Changes to a nanobody against an HTH cro/C1-type domain-containing protein

The surface covered by the binder was a largely helical face of an HTH cro/C1-type domain-containing protein from an unclassified Tsarbombavirus, together with nearby loops and part of its C-terminal helix. The binder was a nanobody (VHH). All structures and binding effects described here were computed, and none was measured.

Target sequence: MTNKKTTKSTATPKRMKKYRMDKGFTIYTLAERLGVDESSVCNWENGQKYPRRGNLMALEDTLGVSYRELFEDLTPEEMREIDNRRYKREQA

Starting nanobody: QVQLVESGGGLVQAGGSLRLSCAASGFEGEDYYFAWYRQAPGKEREWVAAITTRRNYIKYADSVKGRFTISRDNAKNTVYLQMNSLKPEDTAVYYCYVNDDDNYWGQGTQVTVSA

The two are predicted to dock like this:
């Protein structure tokens, strides 16, 4: 089932995660595409760090969305959508 | 369902050692990004160390490099954090974290290092 107990912003992933998955990137392939390490991508997605301007622009270009959309917390609906993708893959 | 269960925290004197474990269940496949984070009272949570399986990627925060070692046992699907030469500033709740198609945090285990 979904991990919905986290209403705190620090526990909720940023919408960047949804857009990365929409484009078919793994953490690794996005990191490789941007020339950064995987921990940078993960820290951006979980809100621990914010990318500096150059990486932010590259991220916007790669994912096709603005920074304003990337770093909002995922909604409960979006979290359910991500969980549904995982559930379907686990059933394959 | 994905579950992460941390263990191994406790009280230890400065200079001592602890080994944290994070048992992961409910994952399919073998390509995961695992990390340890920690949060001291009144401070922001900080990244400590990470490990993956696909490329044997291992990385540490500068504050713990040379003292902490992250490792994994694929057969048990468990990630470890060996913490040596502990300092009072290492006192924190330590969280196991995994990222793949989902985003999971463990509940945390307390590590307290007394002077």
């Amino acid at each position: 089932m979904t991990n919905k107990k986290t209403t705190k912003s620090t526990a909720t992933p940023k919408r960047m995660k949804k857009y990365r998955m929409d484009k078919g990137f793994t953490i690794y392939t996005l990191a490789e595409r941007l020339g950064v390490d995987e921990s940078s991508v993960c820290n951006w997605e979980n809100g621990q760090k914010y990318p500096r301007r150059g990486n932010l622009m590259a991220l916007e270009d790669t994912l096709g969305v603005s920074y304003r959309e990337l770093f909002e917390d995922l909604t409960p609906e979006e979290m359910r959508e991500i969980d549904n993708r995982r559930y379907k893959r686990e059933q394959a | 369902q994905v579950q992460l269960v941390e263990s191994g925290g406790g009280l230890v004197q400065a200079g001592g050692s602890l080994r944290l474990s994070c048992a992961a269940s409910g994952f399919e496949g073998e390509d995961y990004y695992f990390a340890w984070y920690r949060q001291a009272p009144g401070k922001e949570r900080e990244w400590v160390a990470a490990i993956t399986t696909r490329r044997n990627y291992i990385k540490y925060a500068d504050s713990v490099k040379g003292r902490f070692t992250i490792s994994r046992d694929n057969a048990k699907n468990t990630v470890y954090l060996q913490m040596n030469s502990l300092k009072p500033e290492d006192t924190a709740v330590y969280y196991c974290y995994v990222n793949d198609d989902d985003n999971y945090w463990g509940q945390g285990t307390q590590v307290t290092v007394s002077a």

Residues were numbered sequentially along each chain, without an antibody scheme. Each trial changed the best nanobody so far, called the reference, and was compared with it.

Trial 1 put arginine in place of Asn99, in CDR3 of the starting design, which could not be placed reliably on the target. The change amounted to a predicted downgrade to binding. The variant's placement was also uncertain, so contacts offered no explanation.

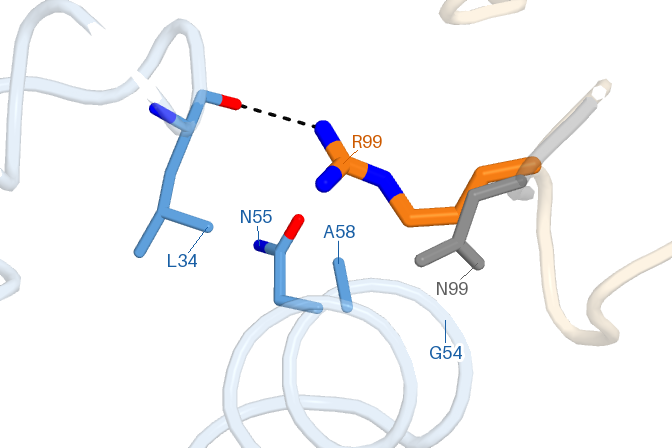
Arginine (orange) in place of Asn99 (gray), with target Leu34, Gly54, Asn55 and Ala58 (blue) and the old binder laid onto the new pose. Only one of the repeated predictions is pictured each time, with dashes for its possible hydrogen bonds; a bond that most other predictions lack is treated as absent in the text.

Trial 2 put phenylalanine in place of Tyr33 in CDR1, with serine in place of Thr52 and phenylalanine in place of Tyr57 in CDR2. The model indicated a weaker interface. Neither design had a dependable pose, so the cost of removing two hydroxyls and a methyl group could not be traced.

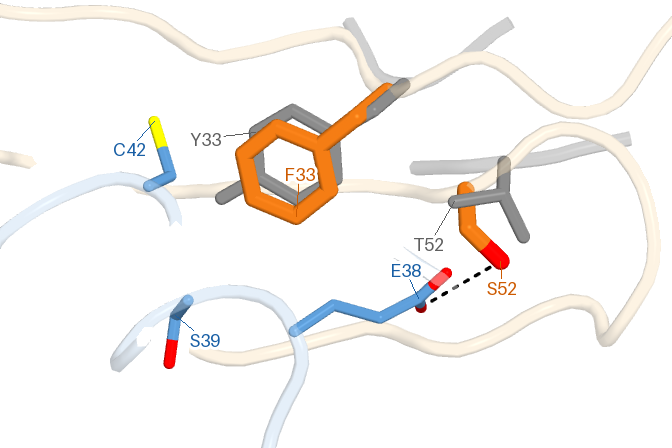
Phenylalanine in place of Tyr33 and serine in place of Thr52, with target Glu38, Ser39 and Cys42.

Trial 3 put proline in place of Asp101 in CDR3. With this change, the predicted association seemed to improve, and the variant became the reference. It had a defined pose, in which Pro101 lay against target Arg89 and formed a backbone hydrogen bond to target Lys17. Proline restricts the backbone and may have steadied the loop.

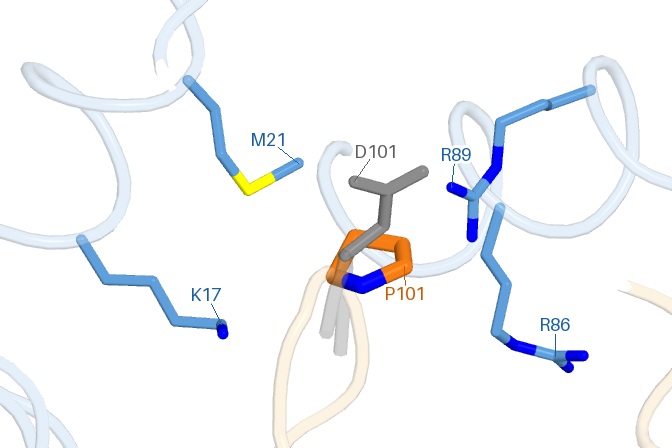
Proline in place of Asp101, with target Lys17, Met21, Arg86 and Arg89.

Trial 4 put tryptophan in place of Tyr32 and leucine in place of Tyr33 in CDR1. Tyr32 had grazed target Arg89, while Tyr33 had covered target Ile27, Glu38, Ser39 and Cys42. The pair was a computed downgrade. The pose became uncertain, perhaps because leucine could not cover that patch as a flat ring did, although the bulkier tryptophan may have contributed.

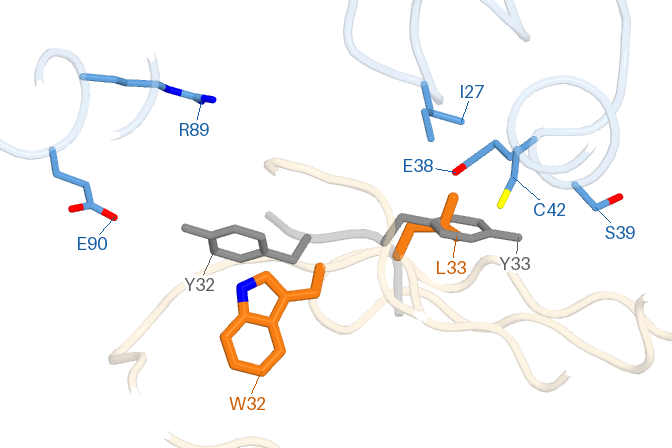
Tryptophan in place of Tyr32 and leucine in place of Tyr33, with target Ile27, Glu38, Ser39, Cys42 and Arg89.

Trial 5 put serine in place of Asn99, which had hydrogen-bonded to target Lys17 and Glu45 and touched target Ile27. According to the model, this greatly weakened the interface. No reliable pose remained. Serine was probably too short to reproduce the bonds of an amide, which presents a donor and an acceptor side by side.

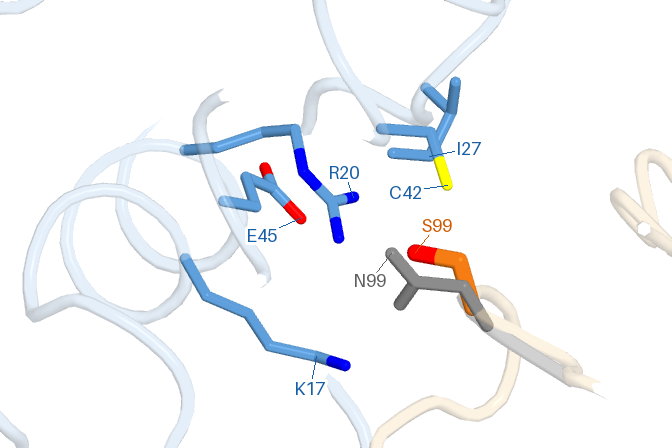
Serine in place of Asn99, with target Lys17, Ile27 and Glu45.

Trial 6 put glycine in place of Asn103, a CDR3 residue resting against target Pro13 and Lys17. The predicted association seemed to deteriorate. The binder no longer settled in a clear position, and removing the side chain may have both cost contact and loosened the loop.

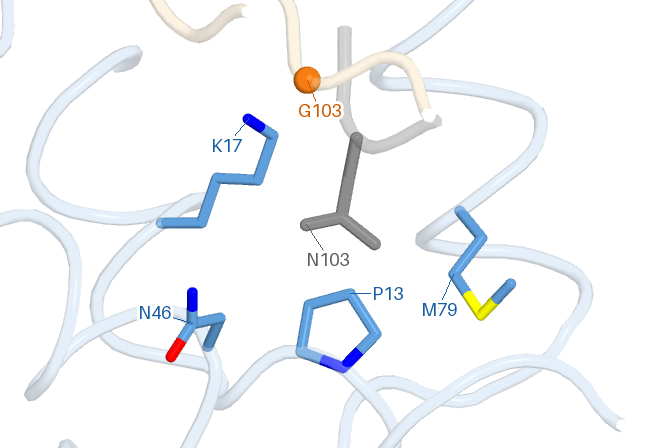
Glycine in place of Asn103, with target Pro13, Lys17, Asn46 and Met79.

Trial 7 put tyrosine in place of Asp100 and threonine in place of Asn103. Asp100 had formed a salt bridge with target Arg20, touched target Thr26 and Ile27, and hydrogen-bonded to the latter's backbone; Asn103 had met target Pro13 and Lys17. The result was a large predicted downgrade, with no trustworthy pose. A bulky ring or a branched side chain may have fitted the loop poorly, but the effects were not separated.

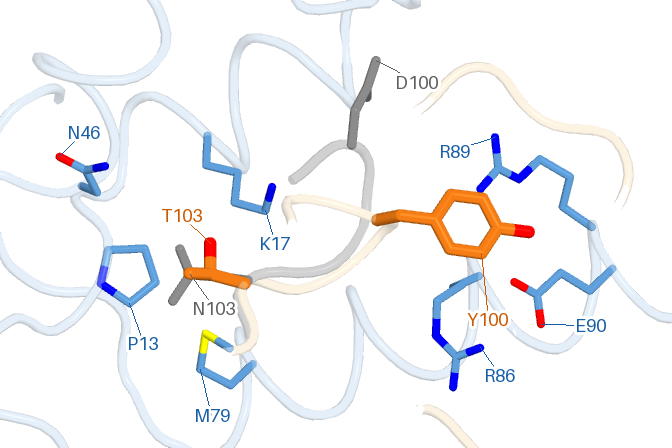
Tyrosine in place of Asp100 and threonine in place of Asn103, laid onto the earlier pose, with target Pro13, Lys17, Arg86 and Arg89.

Trial 8 put phenylalanine in place of Pro101 and leucine in place of Asp102. Both old residues had formed backbone hydrogen bonds to target Lys17. Pro101 had also touched target Arg89, while Asp102 had paired with target Arg86 close to the like charge of target Asp83. The model indicated a much stronger interface, and both changes entered the reference. In a shifted pose, Phe101 contacted target Met21, Ile82, Arg85, Arg86 and Arg89, and Leu102 contacted target Met79, Ile82 and Asp83. Binder Tyr33 and Tyr57 gained hydrogen bonds to target Ser39, while binder Asp100 lost its bridge to target Arg20. Burying nonpolar surface and relieving charge repulsion plausibly outweighed the lost salt bridges.

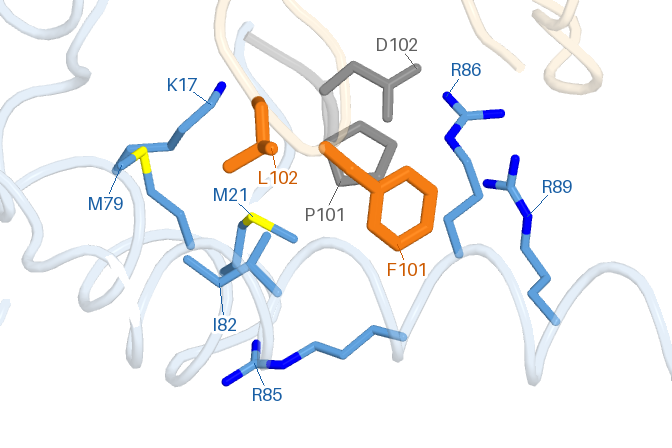
Phenylalanine in place of Pro101 and leucine in place of Asp102, with target Met21, Met79, Ile82 and Arg86.

Trial 9 put glycine in place of Asn99, then hydrogen-bonded to target Lys17 and Glu45 and lying against target Ile27 and Cys42. The modelled association seemed to deteriorate sharply. Gly99 made only a backbone hydrogen bond to target Arg20, and both tyrosine bonds to target Ser39 disappeared. Together with the serine result, this suggested that the asparagine side chain anchored the loop.

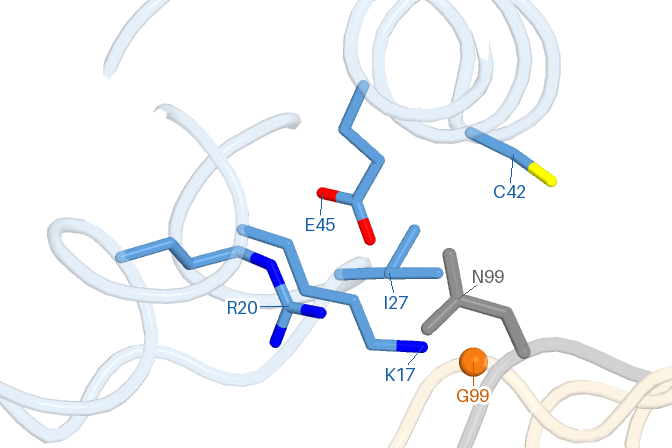
Glycine in place of Asn99, with target Lys17, Arg20, Ile27, Cys42 and Glu45.

Trial 10 put tryptophan in place of Tyr97, threonine in place of Phe101 and phenylalanine in place of Leu102, all in CDR3. Tyr97 had touched target Asn46, and the others had covered the patch around target Met21, Met79 and Ile82. The set was a large computed downgrade. The variant could not be placed reliably, possibly because the redistributed bulk no longer matched the surface.

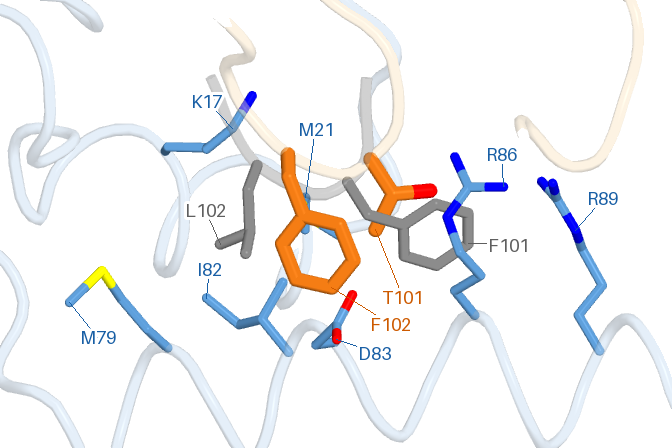
Threonine in place of Phe101 and phenylalanine in place of Leu102, laid onto the earlier pose, with target Met21, Met79 and Ile82.

Trial 11 put leucine in place of Gly26, glutamine in place of Phe27 and asparagine in place of Tyr33, all in CDR1. The Gly26 backbone had hydrogen-bonded to target Arg86, Phe27 had lacked a consistent partner, and Tyr33 had engaged target Glu38, Ser39 and Cys42. The model showed a much weaker interface and no clear pose. Loss of the Tyr33 ring was a possible cause, as in trial 4, but neither trial isolated it.

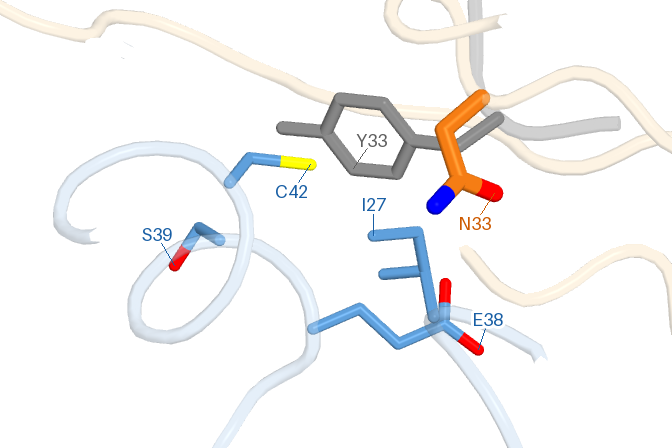
Asparagine in place of Tyr33, with target Ile27, Glu38, Ser39 and Cys42.

Trial 12 put asparagine in place of Tyr57 and serine in place of Tyr97. Tyr57 had touched target Glu38 and hydrogen-bonded to target Ser39, and Tyr97 had rested on target Asn46. The predicted association seemed to deteriorate markedly. Asn57 hydrogen-bonded to target Glu38, but Ser97 found no lasting partner, and binder Arg55 lost its salt bridge to target Glu38. Removing both rings probably left too little packing.

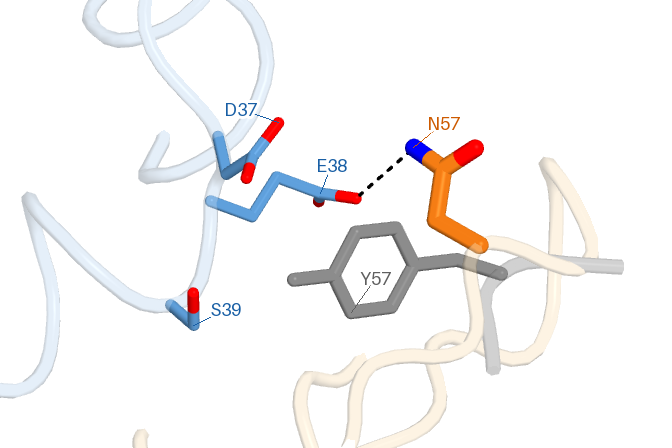
Asparagine in place of Tyr57, with target Asp37, Glu38 and Ser39.

Trial 13 put asparagine in place of Tyr57, glutamine in place of Asp100 and aspartate in place of Asn103. Tyr57 had contacted target Glu38 and Ser39, Asp100 had bonded to target Lys17 and Arg86, and Asn103 had met target Pro13, Asn46 and the Glu45 backbone. The combination was a large predicted upgrade and became the reference.

The pose shifted, leaving Asn57 only brushing target Glu38. Gln100 lay against target Thr26 and formed a backbone-to-backbone hydrogen bond with target Ile27. Asp103 made salt bridges with target Lys17 and Arg86, despite the nearby negative charge of target Glu45. The backbones of binder Gly26 and Tyr32 gained bonds to target Arg89 and Tyr28, respectively. Moving the acid along CDR3 may have matched the basic residues better, although no single change could be credited. Since Asn57 was tolerated here, Ser97 became the likelier liability in trial 12.

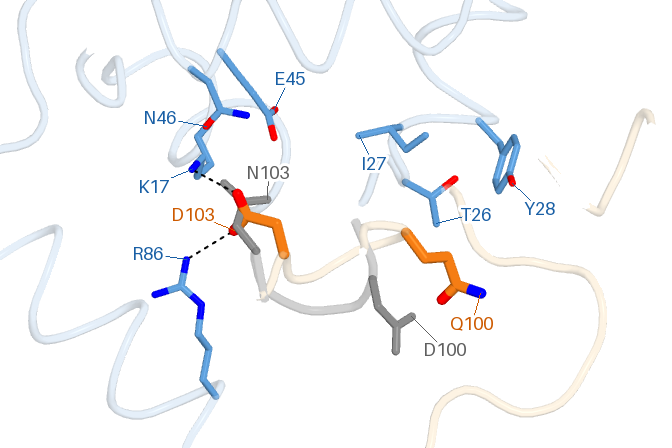
Glutamine in place of Asp100 and aspartate in place of Asn103, with target Lys17, Thr26, Ile27 and Arg86 and the old binder laid onto the new pose.

Trial 14 put threonine in place of Phe101 and valine in place of Leu102. In the reference, Phe101 had covered target Met21, Gly24 and Phe25, and Leu102 had touched target Met21, Arg85 and Arg86. The model indicated a far weaker interface. Val102 kept the same partners, but Thr101 retained only a backbone hydrogen bond to target Arg20, and CDR1 lost bonds to target Tyr28 and Arg89. The missing aromatic packing was a likely cause, though the shorter valine may also have mattered.

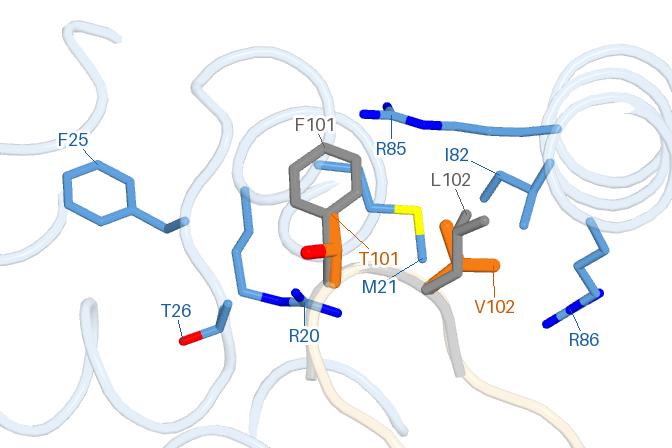
Threonine in place of Phe101 and valine in place of Leu102, with target Arg20, Met21, Phe25, Arg85 and Arg86.

Trial 15 put aspartate in place of both Asn56 and Gln100. Asn56, in CDR2, had made no persistent contact, whereas Gln100 had engaged target Thr26 and Ile27. The computed association seemed to deteriorate greatly. Asp56 stayed unengaged, while Asp100 kept the backbone bond and added a salt bridge to target Arg89. Binder Gly26 and Tyr32 lost their bonds to that arginine, suggesting that the acid drew it away from CDR1.

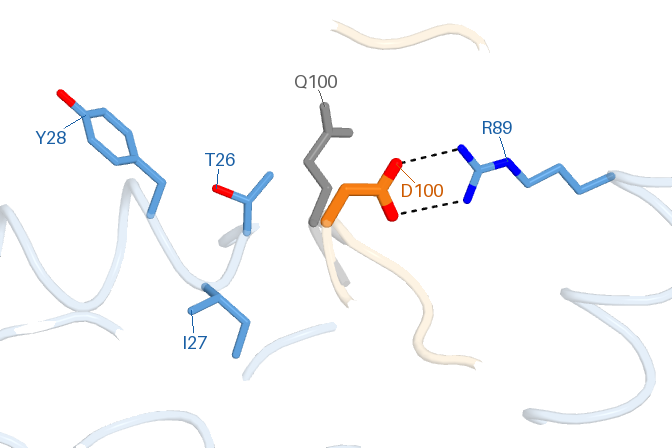
Aspartate in place of Gln100, with target Thr26, Ile27, Tyr28 and Arg89.

Trial 16 put glycine in place of Asn99 and aspartate in place of Gln100, which between them had contacted target Thr26, Ile27, Cys42 and Glu45. This was a large downgrade to predicted binding. The pose shifted, Gly99 lost steady contact, and Asp100 formed a salt bridge with target Arg20, while CDR1 backbone bonds to target Tyr28 and Arg89 disappeared. Given trial 9, losing the asparagine could explain much of the decline.

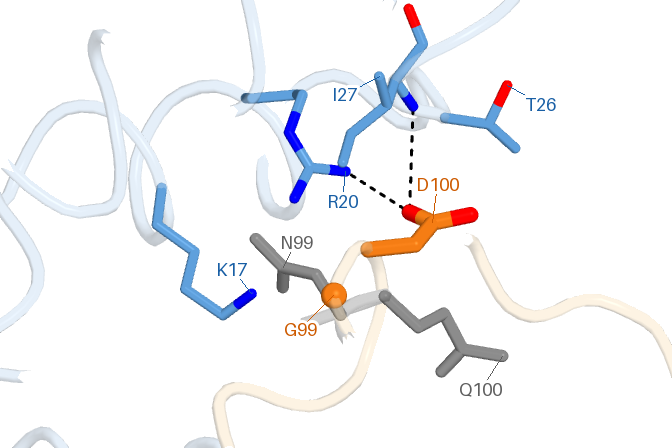
Glycine in place of Asn99 and aspartate in place of Gln100, with target Lys17, Arg20, Thr26 and Ile27 and the old binder laid onto the new pose.

Trial 17 put serine in place of Thr53, a CDR2 residue grazing target Tyr28, and aspartate in place of Gln100, beside target Thr26 and Ile27. The modelled interface was much weaker. Ser53 skimmed target Glu38, and Asp100 exchanged the glutamine's contacts for a salt bridge to target Arg89. CDR1 again lost bonds to target Tyr28 and Arg89. The recurring pattern implicated aspartate at position 100, although it was never restored alone.

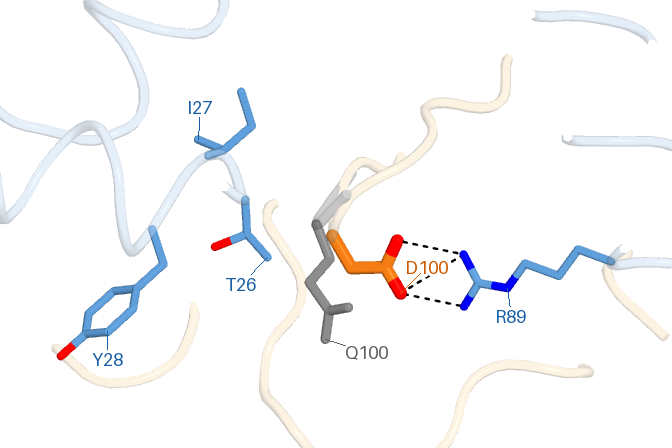
Aspartate in place of Gln100, with target Thr26, Ile27, Tyr28 and Arg89.

Trial 18 put isoleucine in place of Gly29, a CDR1 residue without a regular target partner, and serine in place of Thr53, at the edge of target Tyr28. The predicted association seemed to deteriorate severely. Neither new residue held a contact, yet the pose shifted and the binder lost interactions with target Arg89 and Glu90. Direct contacts did not explain this; altered loop shape was one possibility.

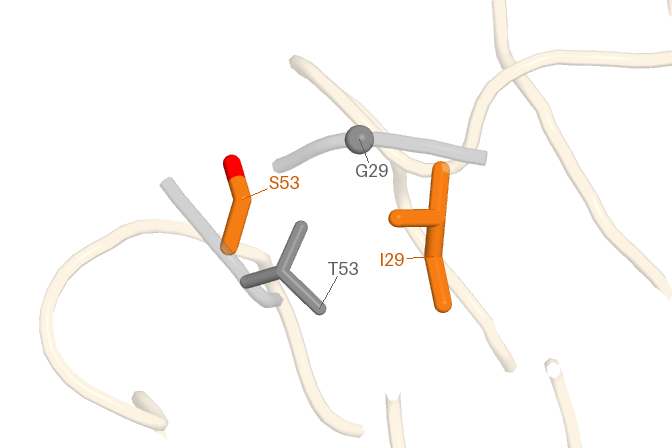
Isoleucine in place of Gly29 and serine in place of Thr53, with the old binder laid onto the new pose and no target residue near enough to draw.

Trial 19 put glutamine in place of Tyr32, tyrosine in place of Asn99 and valine in place of Gln100. Tyr32 had hydrogen-bonded to target Tyr28 and Arg89, Asn99 to target Glu45, and Gln100 to the backbone of target Ile27. The set was a large predicted downgrade, and no dependable pose remained. Tyrosine may have crowded the space that asparagine filled, but any of the changes could have disturbed these bonds.

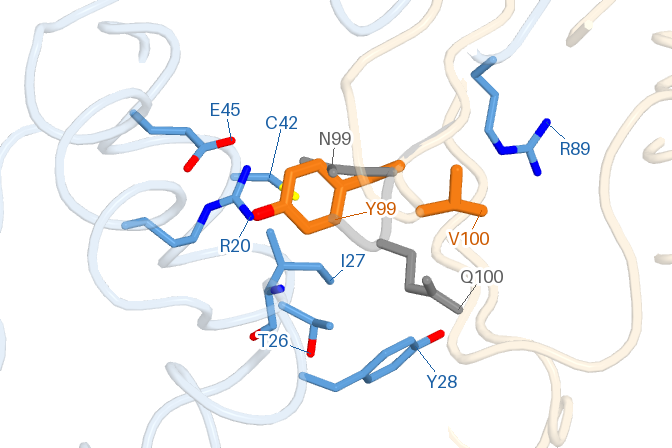
Tyrosine in place of Asn99 and valine in place of Gln100, laid onto the earlier pose, with target Thr26, Ile27, Cys42 and Glu45.

The best design overall came from trial 13. It differed from the start by Asn57, Gln100, Phe101, Leu102 and Asp103, and had far better predicted binding and a confidently modelled interface.

Final nanobody: QVQLVESGGGLVQAGGSLRLSCAASGFEGEDYYFAWYRQAPGKEREWVAAITTRRNNIKYADSVKGRFTISRDNAKNTVYLQMNSLKPEDTAVYYCYVNQFLDYWGQGTQVTVSA

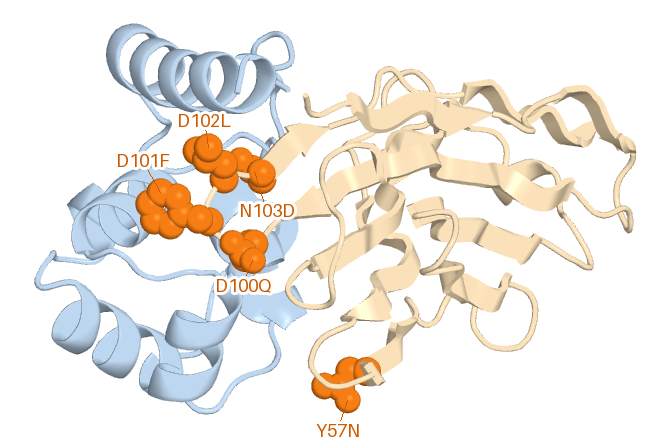
The whole final complex, with the target pale blue, the binder pale orange and side chains that differ from the start as orange spheres.

The predictions favored an interface centered on the binder's CDR3. Position 99 was best served by asparagine, whose compact amide reached target Glu45 beside target Ile27 and Cys42. Mostly on the evidence of combined changes, they also favored neutral glutamine at 100 against target Thr26, an aromatic ring at 101 and leucine at 102 around target Met21, and an acid at 103 between target Lys17 and Arg86. Binder tyrosines supported this core, with Tyr32 meeting target Tyr28 and Arg89, Tyr33 meeting target Ser39 and Cys42, and Tyr97 meeting target Cys42 and Asn46.

The predictions disfavored both smaller and larger replacements for binder Asn99, as well as combinations that removed the rings at 33, 97 or 101 or altered Gly29 and Thr53. They also disfavored designs that restored aspartate at 100 once 103 was acidic, in which each added salt bridge came with the loss of CDR1 hydrogen bonds.